The target is a DUF2384 domain-containing protein from Alcaligenaceae.

Target sequence: MTESQRVSSIKAGLQTIWADAIKNAFEVSSPNMLVLMNLSSSTLERRRKSAQPLDLVASERLDRIASVALMAEGVFEDQEAAARWMSSSNVALGGDAPVMLCETELGARQVRRVLNALEWGGVV

Starting minibinder sequence: AFLSRRARRRRRARIKSLRPVFRTLYQDPRGREPLESYFASKGVDIESFLAADDDDDDDEEEDFDLDELFFFLLRLAASA

Predicted complex (target, then binder):
Amino acid sequence: MTESQRVSSIKAGLQTIWADAIKNAFEVSSPNMLVLMNLSSSTLERRRKSAQPLDLVASERLDRIASVALMAEGVFEDQEAAARWMSSSNVALGGDAPVMLCETELGARQVRRVLNALEWGGVV
Amino acid sequence: AFLSRRARRRRRARIKSLRPVFRTLYQDPRGREPLESYFASKGVDIESFLAADDDDDDDEEEDFDLDELFFFLLRLAASA
Repeated sequence: MTESQRVSSIKAGLQTIWADAIKNAFEVSSPNMLVLMNLSSSTLERRRKSAQPLDLVASERLDRIASVALMAEGVFEDQEAAARWMSSSNVALGGDAPVMLCETELGARQVRRVLNALEWGGVV
Repeated sequence: AFLSRRARRRRRARIKSLRPVFRTLYQDPRGREPLESYFASKGVDIESFLAADDDDDDDEEEDFDLDELFFFLLRLAASA
């Protein structure tokens, strides 16, 4: 009863906790956060309380956001600038914020291309 | 430094979202040692920080950069 349930509870708690941290670090609105999580607010609350893991779609989106954020940190060499960039509407990305483009693999690919361009001042 | 009302709300929200992450990582053997080292390097008692109530008014504590801390946590979680 207890060992398996405890391991599952820890893993689920880590994922929902990280969603909260990402939301506040990148200033994602509550409606947009639900889009990223592919959940209703009641379902998110239930998973937080019951320590159930996020589904694969939400987990992949959070992983992409984290990966892109770490890339941005390396490009800007300034954590405040990287966080601000992730959260801000960006003309080079069609007016979308990088954090929201990470909803899809294609969107994240576009964000990574812009980061590469910023690092090298364009195509080398 | 004197923060605006909006900046104080944002700082409070970020602390509220980060403290549970620290608590969870602090229980993990791989997370505990790096977290203790980080807080010691900032001169901040990690146990006092983790024990603080989320409703506490901790805005006067500006001993470390929350963006720096968030990215430290991201990197630590990625390495685990």

All structures and binding effects here are computed rather than measured, and they may be mistaken.

Step 1 makes R10A, L18F and E68R in the starting design. Binder Arg10 forms a salt bridge with target Glu27, binder Leu18 grazes target Ala21, and binder Glu68 rests against target Gln79. Modeling suggests that, upon these mutations, the binder loses affinity. No reliable bound arrangement emerges. Removing the salt bridge may contribute, but the three effects cannot be separated.

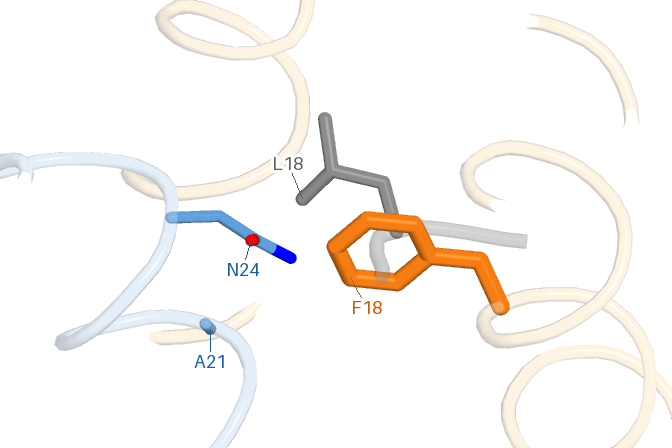
L18F near target Ala21 and Asn24, with the old side chain in gray, the new one in orange and target residues in blue. Dashes in these pictures mark polar contacts in a single prediction; a bond that most other predictions lack is treated as absent in the text.

Step 2 tries D67Q. Binder Asp67, in helix 4, lies against target Gln79 and Glu80, close to the latter's negative charge. In terms of predicted binding, D67Q is a step backward from the starting design. The variant cannot be placed with confidence. Removing the like charge is evidently not enough, and the longer glutamine may fit poorly here.

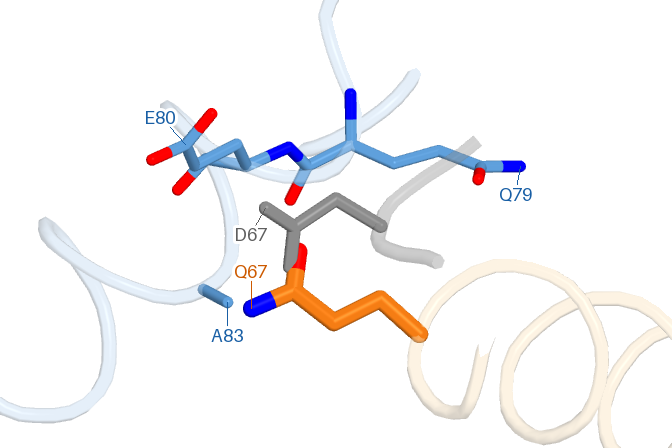
D67Q beside target Gln79, Glu80 and Ala83.

Step 3 tests R75Q. Binder Arg75 leans on target Leu70 and forms a salt bridge with target Glu73. All told, the R75Q variant is predicted to bind more weakly. Its position on the target is uncertain. Glutamine can hydrogen-bond but is shorter and uncharged, so the lost ion pair is a likely cause.

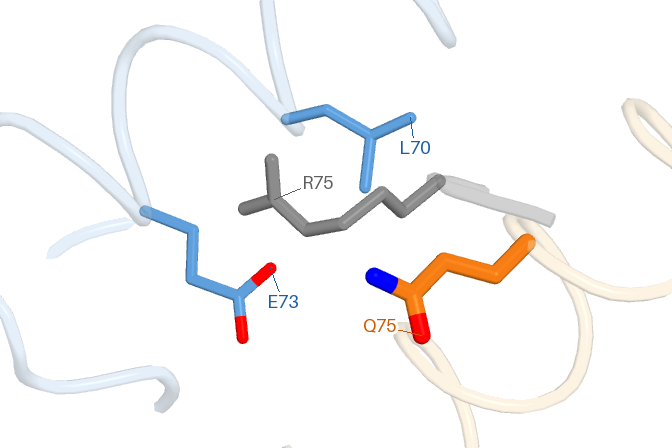
R75Q with target Leu70 and Glu73.

Step 4 combines S17N, E68N and R75V. Binder Ser17, in helix 1, touches target Asp20 and Asn24, while binder Glu68 meets target Gln79 and binder Arg75 pairs with target Glu73. Bearing these substitutions, the binder is expected to bind less strongly. No dependable complex results. Valine cannot form the salt bridge either, though the other mutations may share the blame. The starting design remains the current lead.

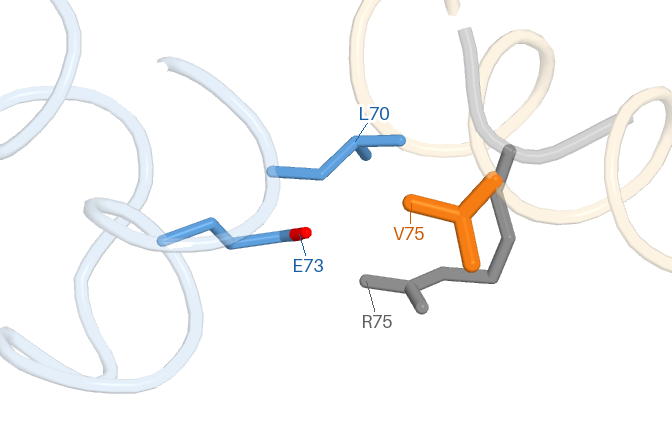
R75V laid onto the earlier design's pose, near target Leu70 and Glu73.

Step 5 evaluates R6E, D67S and A78F. Binder Arg6 has no lasting contact, binder Asp67 sits by target Gln79 and Glu80, and binder Ala78 only brushes target Leu70. The result is a far tighter predicted binder, and all three mutations carry forward into the current lead.

Binder Phe78 reaches target Lys11, Trp18, Asp63 and Ala66. Binder Ser67 keeps both of the aspartate's neighbors without its charge, and binder Glu6 stays out of steady contact. Elsewhere, binder Leu25 meets target Leu14, and binder Arg30 lies against target Arg6 despite their like charges. An aromatic ring covering surface that alanine could not reach is a plausible source of the gain, although no mutation is isolated.

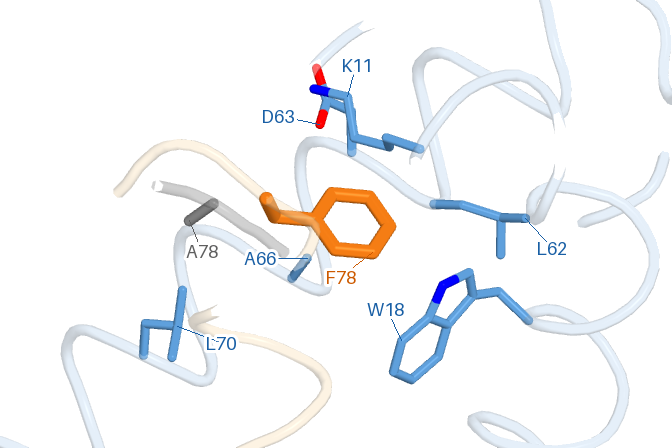
A78F among target Lys11, Trp18, Asp63, Ala66 and Leu70.

Step 6 introduces L18E, L25R, L73F and F78Y. Binder Leu18, Leu25 and Leu73 touch target Ala21 (lightly), Leu14 and Trp18, respectively, and binder Phe78 holds its new site beside target Trp18. Modeling suggests that the binder loses much of its affinity, so the current lead stands. No convincing pose is found. Two leucines become charged and two other side chains grow, any of which could disturb this largely nonpolar contact.

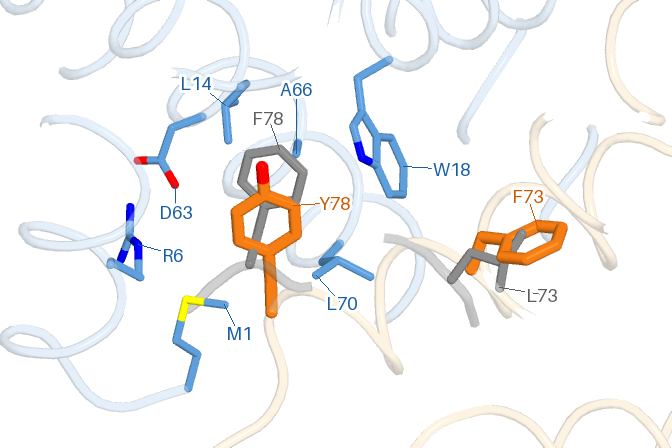
F78Y and L73F with target Arg6, Leu14, Trp18, Asp63, Ala66 and Leu70.

Step 7 makes L74G. Binder Leu74 nestles against target Trp18, Ala66 and Leu70. For predicted binding, this is a large setback from the current lead. The variant has no well-defined place on the target. Glycine probably leaves a hole in the hydrophobic center of the interface, and its flexibility may also loosen helix 4.

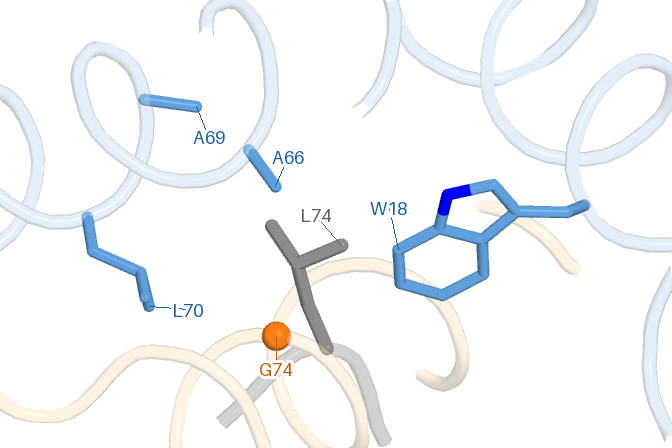
L74G facing target Trp18, Ala66, Ala69 and Leu70.

Step 8 brings together S17F, D28W and R30Q. Binder Ser17 sits against target Asp20 and Asn24, binder loop residue Asp28 skims target Ile10, and binder Arg30, in helix 2, touches target Arg6. All told, this variant is computed to bind far more weakly and is set aside. Its binding geometry is unresolved. Both variants that enlarge binder Ser17 fare worse, which hints at limited room, but both carry other mutations.

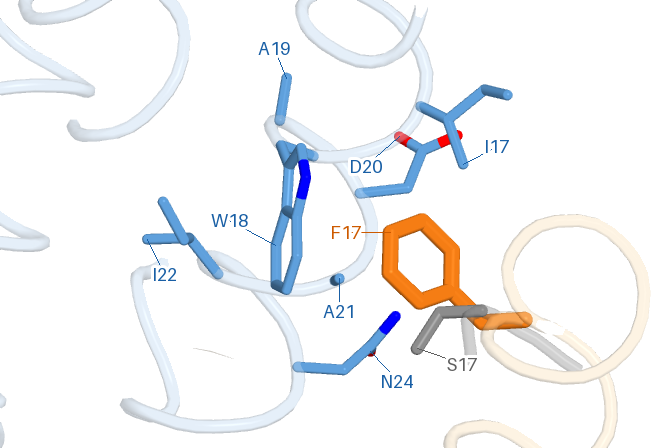
S17F laid onto the earlier design's pose, near target Asp20, Ala21 and Asn24.

Step 9 tries F71M, L74I and A80I. Binder Phe71 spans target Phe26, Ala69, Glu73, Gln79, Ala82 and Ala83. Binder Leu74 contacts target Trp18, Ala66 and Leu70, and binder Ala80 has no regular partner. With these substitutions, the binder is predicted to bind much less strongly, and none is kept. No trustworthy complex forms. Methionine lacks the broad, flat ring and isoleucine branches closer to the backbone than leucine, so shape may matter as much as hydrophobicity.

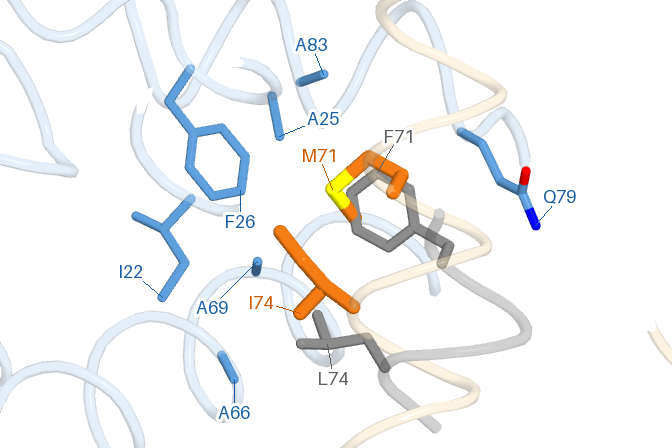
F71M and L74I with target Ile22, Phe26, Ala66, Ala69, Gln79 and Ala83.

Step 10 evaluates V21L, R30L, S67I and F71L. Binder Val21 rests on target Ile17 and Trp18, binder Arg30 on target Arg6, and binder Ser67 on target Gln79 and Glu80. Binder Phe71 fills the site by target Phe26. The result is a far looser predicted binder than the current lead. The model cannot settle on a pose. Losing the ring at binder position 71 is shared with step 9, making it a reasonable but unproven suspect.

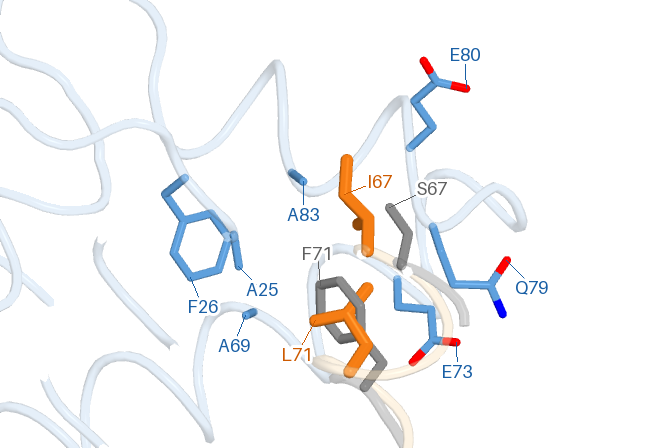
F71L and S67I near target Phe26, Ala69, Glu73, Gln79, Glu80 and Ala83.

Step 11 tests T24D. Binder Thr24, in helix 1, touches target Leu14. Modeling suggests that, upon T24D, the binder gains affinity, and this variant becomes the current lead.

Binder Asp24 hydrogen-bonds to target Gln15 and lies against target Ile17. Binder Ser17 gains a hydrogen bond to target Asn24, and binder Phe78 now reaches target Leu14. Binder Leu25 leaves that residue, and binder Arg30 parts from the similarly charged target Arg6. The carboxylate is a good hydrogen-bond acceptor, but the benefit may come as much from these surrounding adjustments.

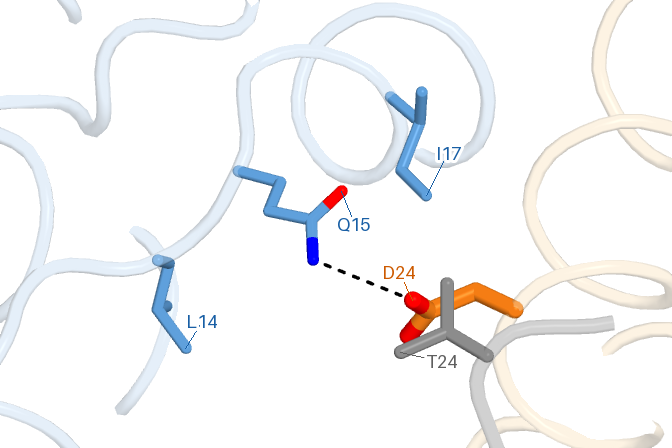
T24D with target Leu14, Gln15 and Ile17.

Step 12 combines L25M, S67L and F78V. Binder Leu25 now only grazes target Trp18, binder Ser67 adjoins target Gln79 and Glu80, and binder Phe78 covers target Leu14, Trp18, Asp63 and Ala66. In terms of predicted binding, the combination falls behind the current lead.

Binder Met25 settles on target Trp18, and binder Leu67 extends to target Ala25 and Ala83. Binder Val78, however, makes only glancing contact with target Ile10, Ala66 and Leu70, and binder Phe71 loses target Ala82. The added packing seems not to make up for the missing ring, consistent with step 5.

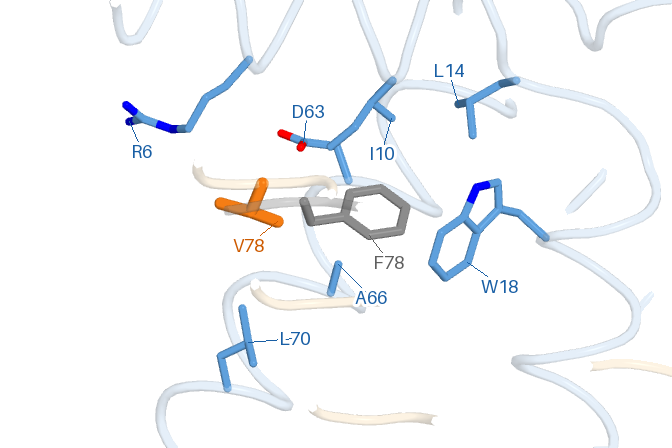
F78V among target Ile10, Leu14, Trp18, Asp63, Ala66 and Leu70.

Step 13 makes S67L, F70W and L74I. Binder Phe70 lies on target Ala21, Ile22, Ala25 and Phe26, between binder Ser67, by target Gln79 and Glu80, and binder Leu74, on target Trp18, Ala66 and Leu70. All told, the variant is expected to bind far more weakly and is dropped.

The binder shifts on the target. Its Trp70 loses target Ile22 and Phe26 and picks up Asn24, its Ile74 trades target Trp18 for Phe26, and its Leu67 again adds target Ala25 and Ala83. Binder Arg14 gains a hydrogen bond to target Asn24 as binder Ser17 loses its own. Tryptophan may be too large to seat as phenylalanine does, though L74I also appears in step 9 and could contribute.

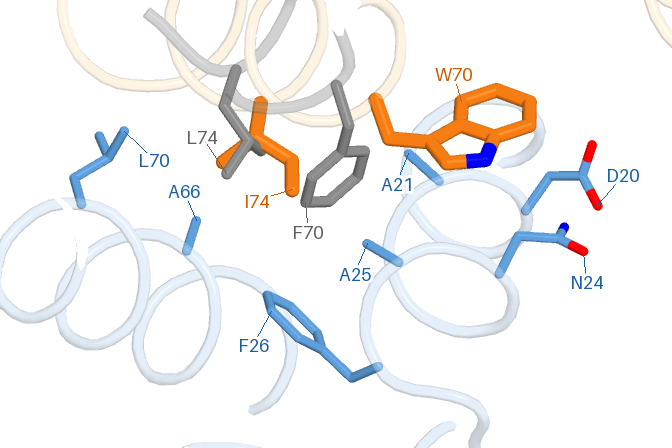
F70W and L74I with target Ala21, Asn24, Ala25, Phe26, Ala66 and Leu70.

Step 14 introduces R10K, R14S, P20A and E61Y. In the current lead, binder Arg10 and Glu61 have no persistent contacts, binder Arg14 brushes target Asn24, and binder Pro20 touches target Ile17. Bearing these substitutions, the binder is predicted to bind more strongly, and all four carry forward.

The new side chains behave much like the old, so their contacts do not explain the gain. Nearby, binder Ala13 forms a backbone hydrogen bond to target Asn24, and binder Ser17 moves its packing from target Asn24 to Ala21. Replacing proline with helix-favoring alanine may steady helix 1, but that mutation is not tested alone.

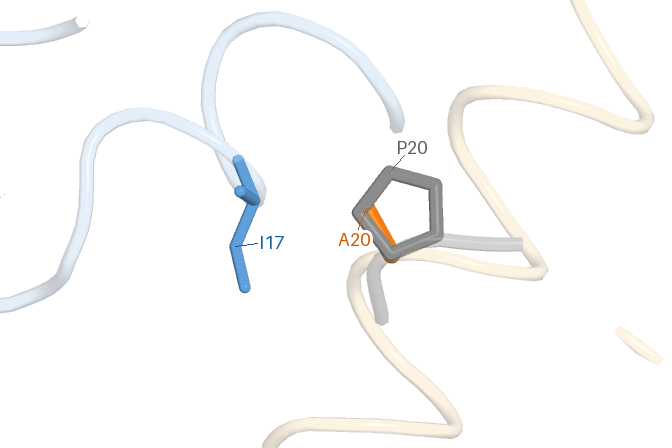
P20A beside target Ile17.

Step 15 evaluates V44I. Binder Val44 lies in a loop with no sustained target contact. The result is about as tight a predicted binder as the current lead, which keeps its valine. Binder Ile44 also stays clear of the target, so the extra carbon presumably has little to act on.

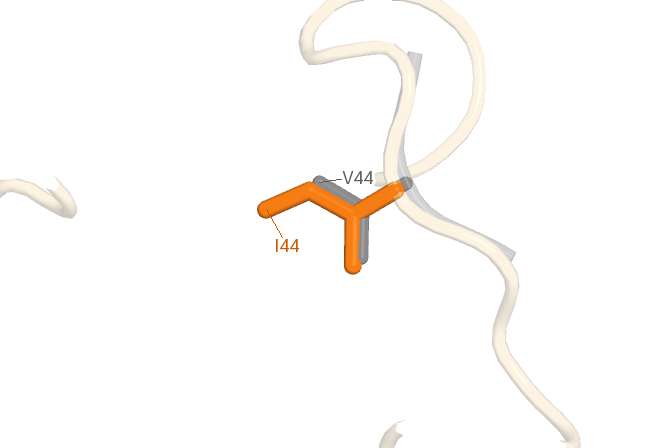
V44I, with no target residue close enough to be drawn.

Step 16 tries F70Q. Binder Phe70 covers target Ala21, Ile22, Ala25 and Phe26. Modeling suggests that, upon F70Q, the binder loses a great deal of affinity, and the mutation is not kept.

Binder Gln70 hydrogen-bonds to target Asn24 but retains only Ala25 of the four former partners. The pose moves: binder Lys10 gains a salt bridge to target Glu27, while binder Ala13 loses its bond to target Asn24 and binder Ser17 leaves target Asp20 and Ala21. The new polar contacts apparently cannot replace a ring fitted to a nonpolar patch.

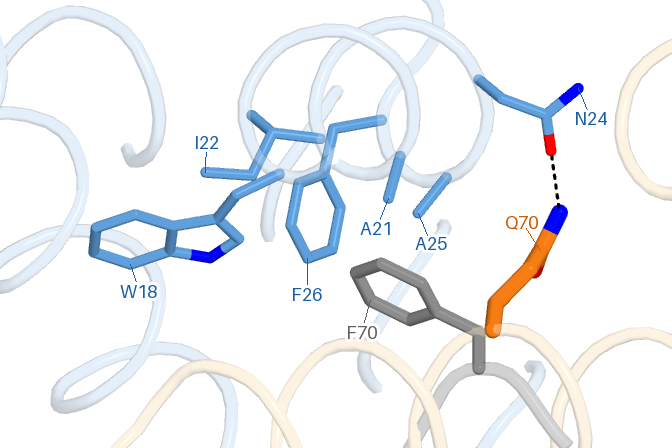
F70Q among target Ala21, Ile22, Asn24, Ala25 and Phe26.

The best design overall comes from step 14 and carries R6E, R10K, R14S, P20A, T24D, E61Y, D67S and A78F. Its interface is modeled with confidence, and its predicted binding is far better than the starting design's.

Final sequence: AFLSREARRKRRASIKSLRAVFRDLYQDPRGREPLESYFASKGVDIESFLAADDDDDDDEYEDFDLSELFFFLLRLAFSA

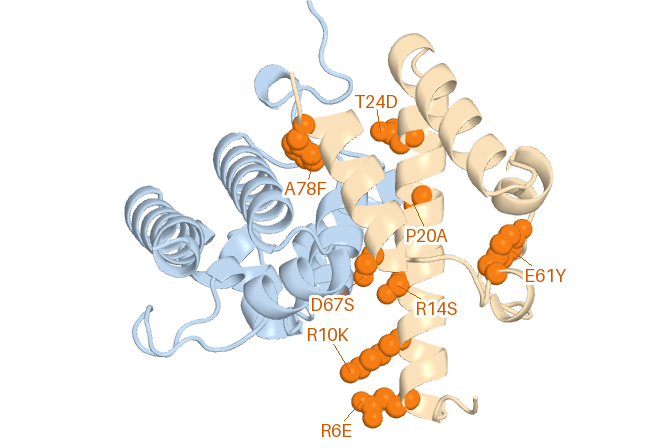
The whole final complex, with the target in pale blue, the binder in pale orange and side chains that differ from the start as orange spheres.

The predictions favor a closely fitted hydrophobic face on binder helix 4. It has Phe70 on target Ala21, Ile22, Ala25 and Phe26, Phe71 between target Phe26 and Gln79, Leu74 on target Trp18, Ala66 and Leu70, and Phe78 on target Leu14, Trp18, Asp63 and Ala66. At its edges, they favor a positive Arg75 opposite target Glu73 and a small, neutral Ser67 by target Glu80. The backbones of binder Ala77 and Phe78 also hydrogen-bond to target Ser8 and Arg6, respectively. Single mutations support binder positions 70, 74 and 75, whereas the case for Ser67, Phe71 and Phe78 rests on combinations.

On binder helix 1, the predictions favor compact side chains: Ser17 and the Ala13 backbone hydrogen-bonding to target Asn24, and Ala20, Val21 and Asp24 around target Ile17. Aspartate is preferred to threonine at binder position 24, though its bond to target Gln15 is not seen in the final model. The predictions argue against hollowing out the hydrophobic face, making it polar or removing the charge of binder Arg75, and more tentatively against reshaping the central side chains or enlarging binder residues 17 and 67.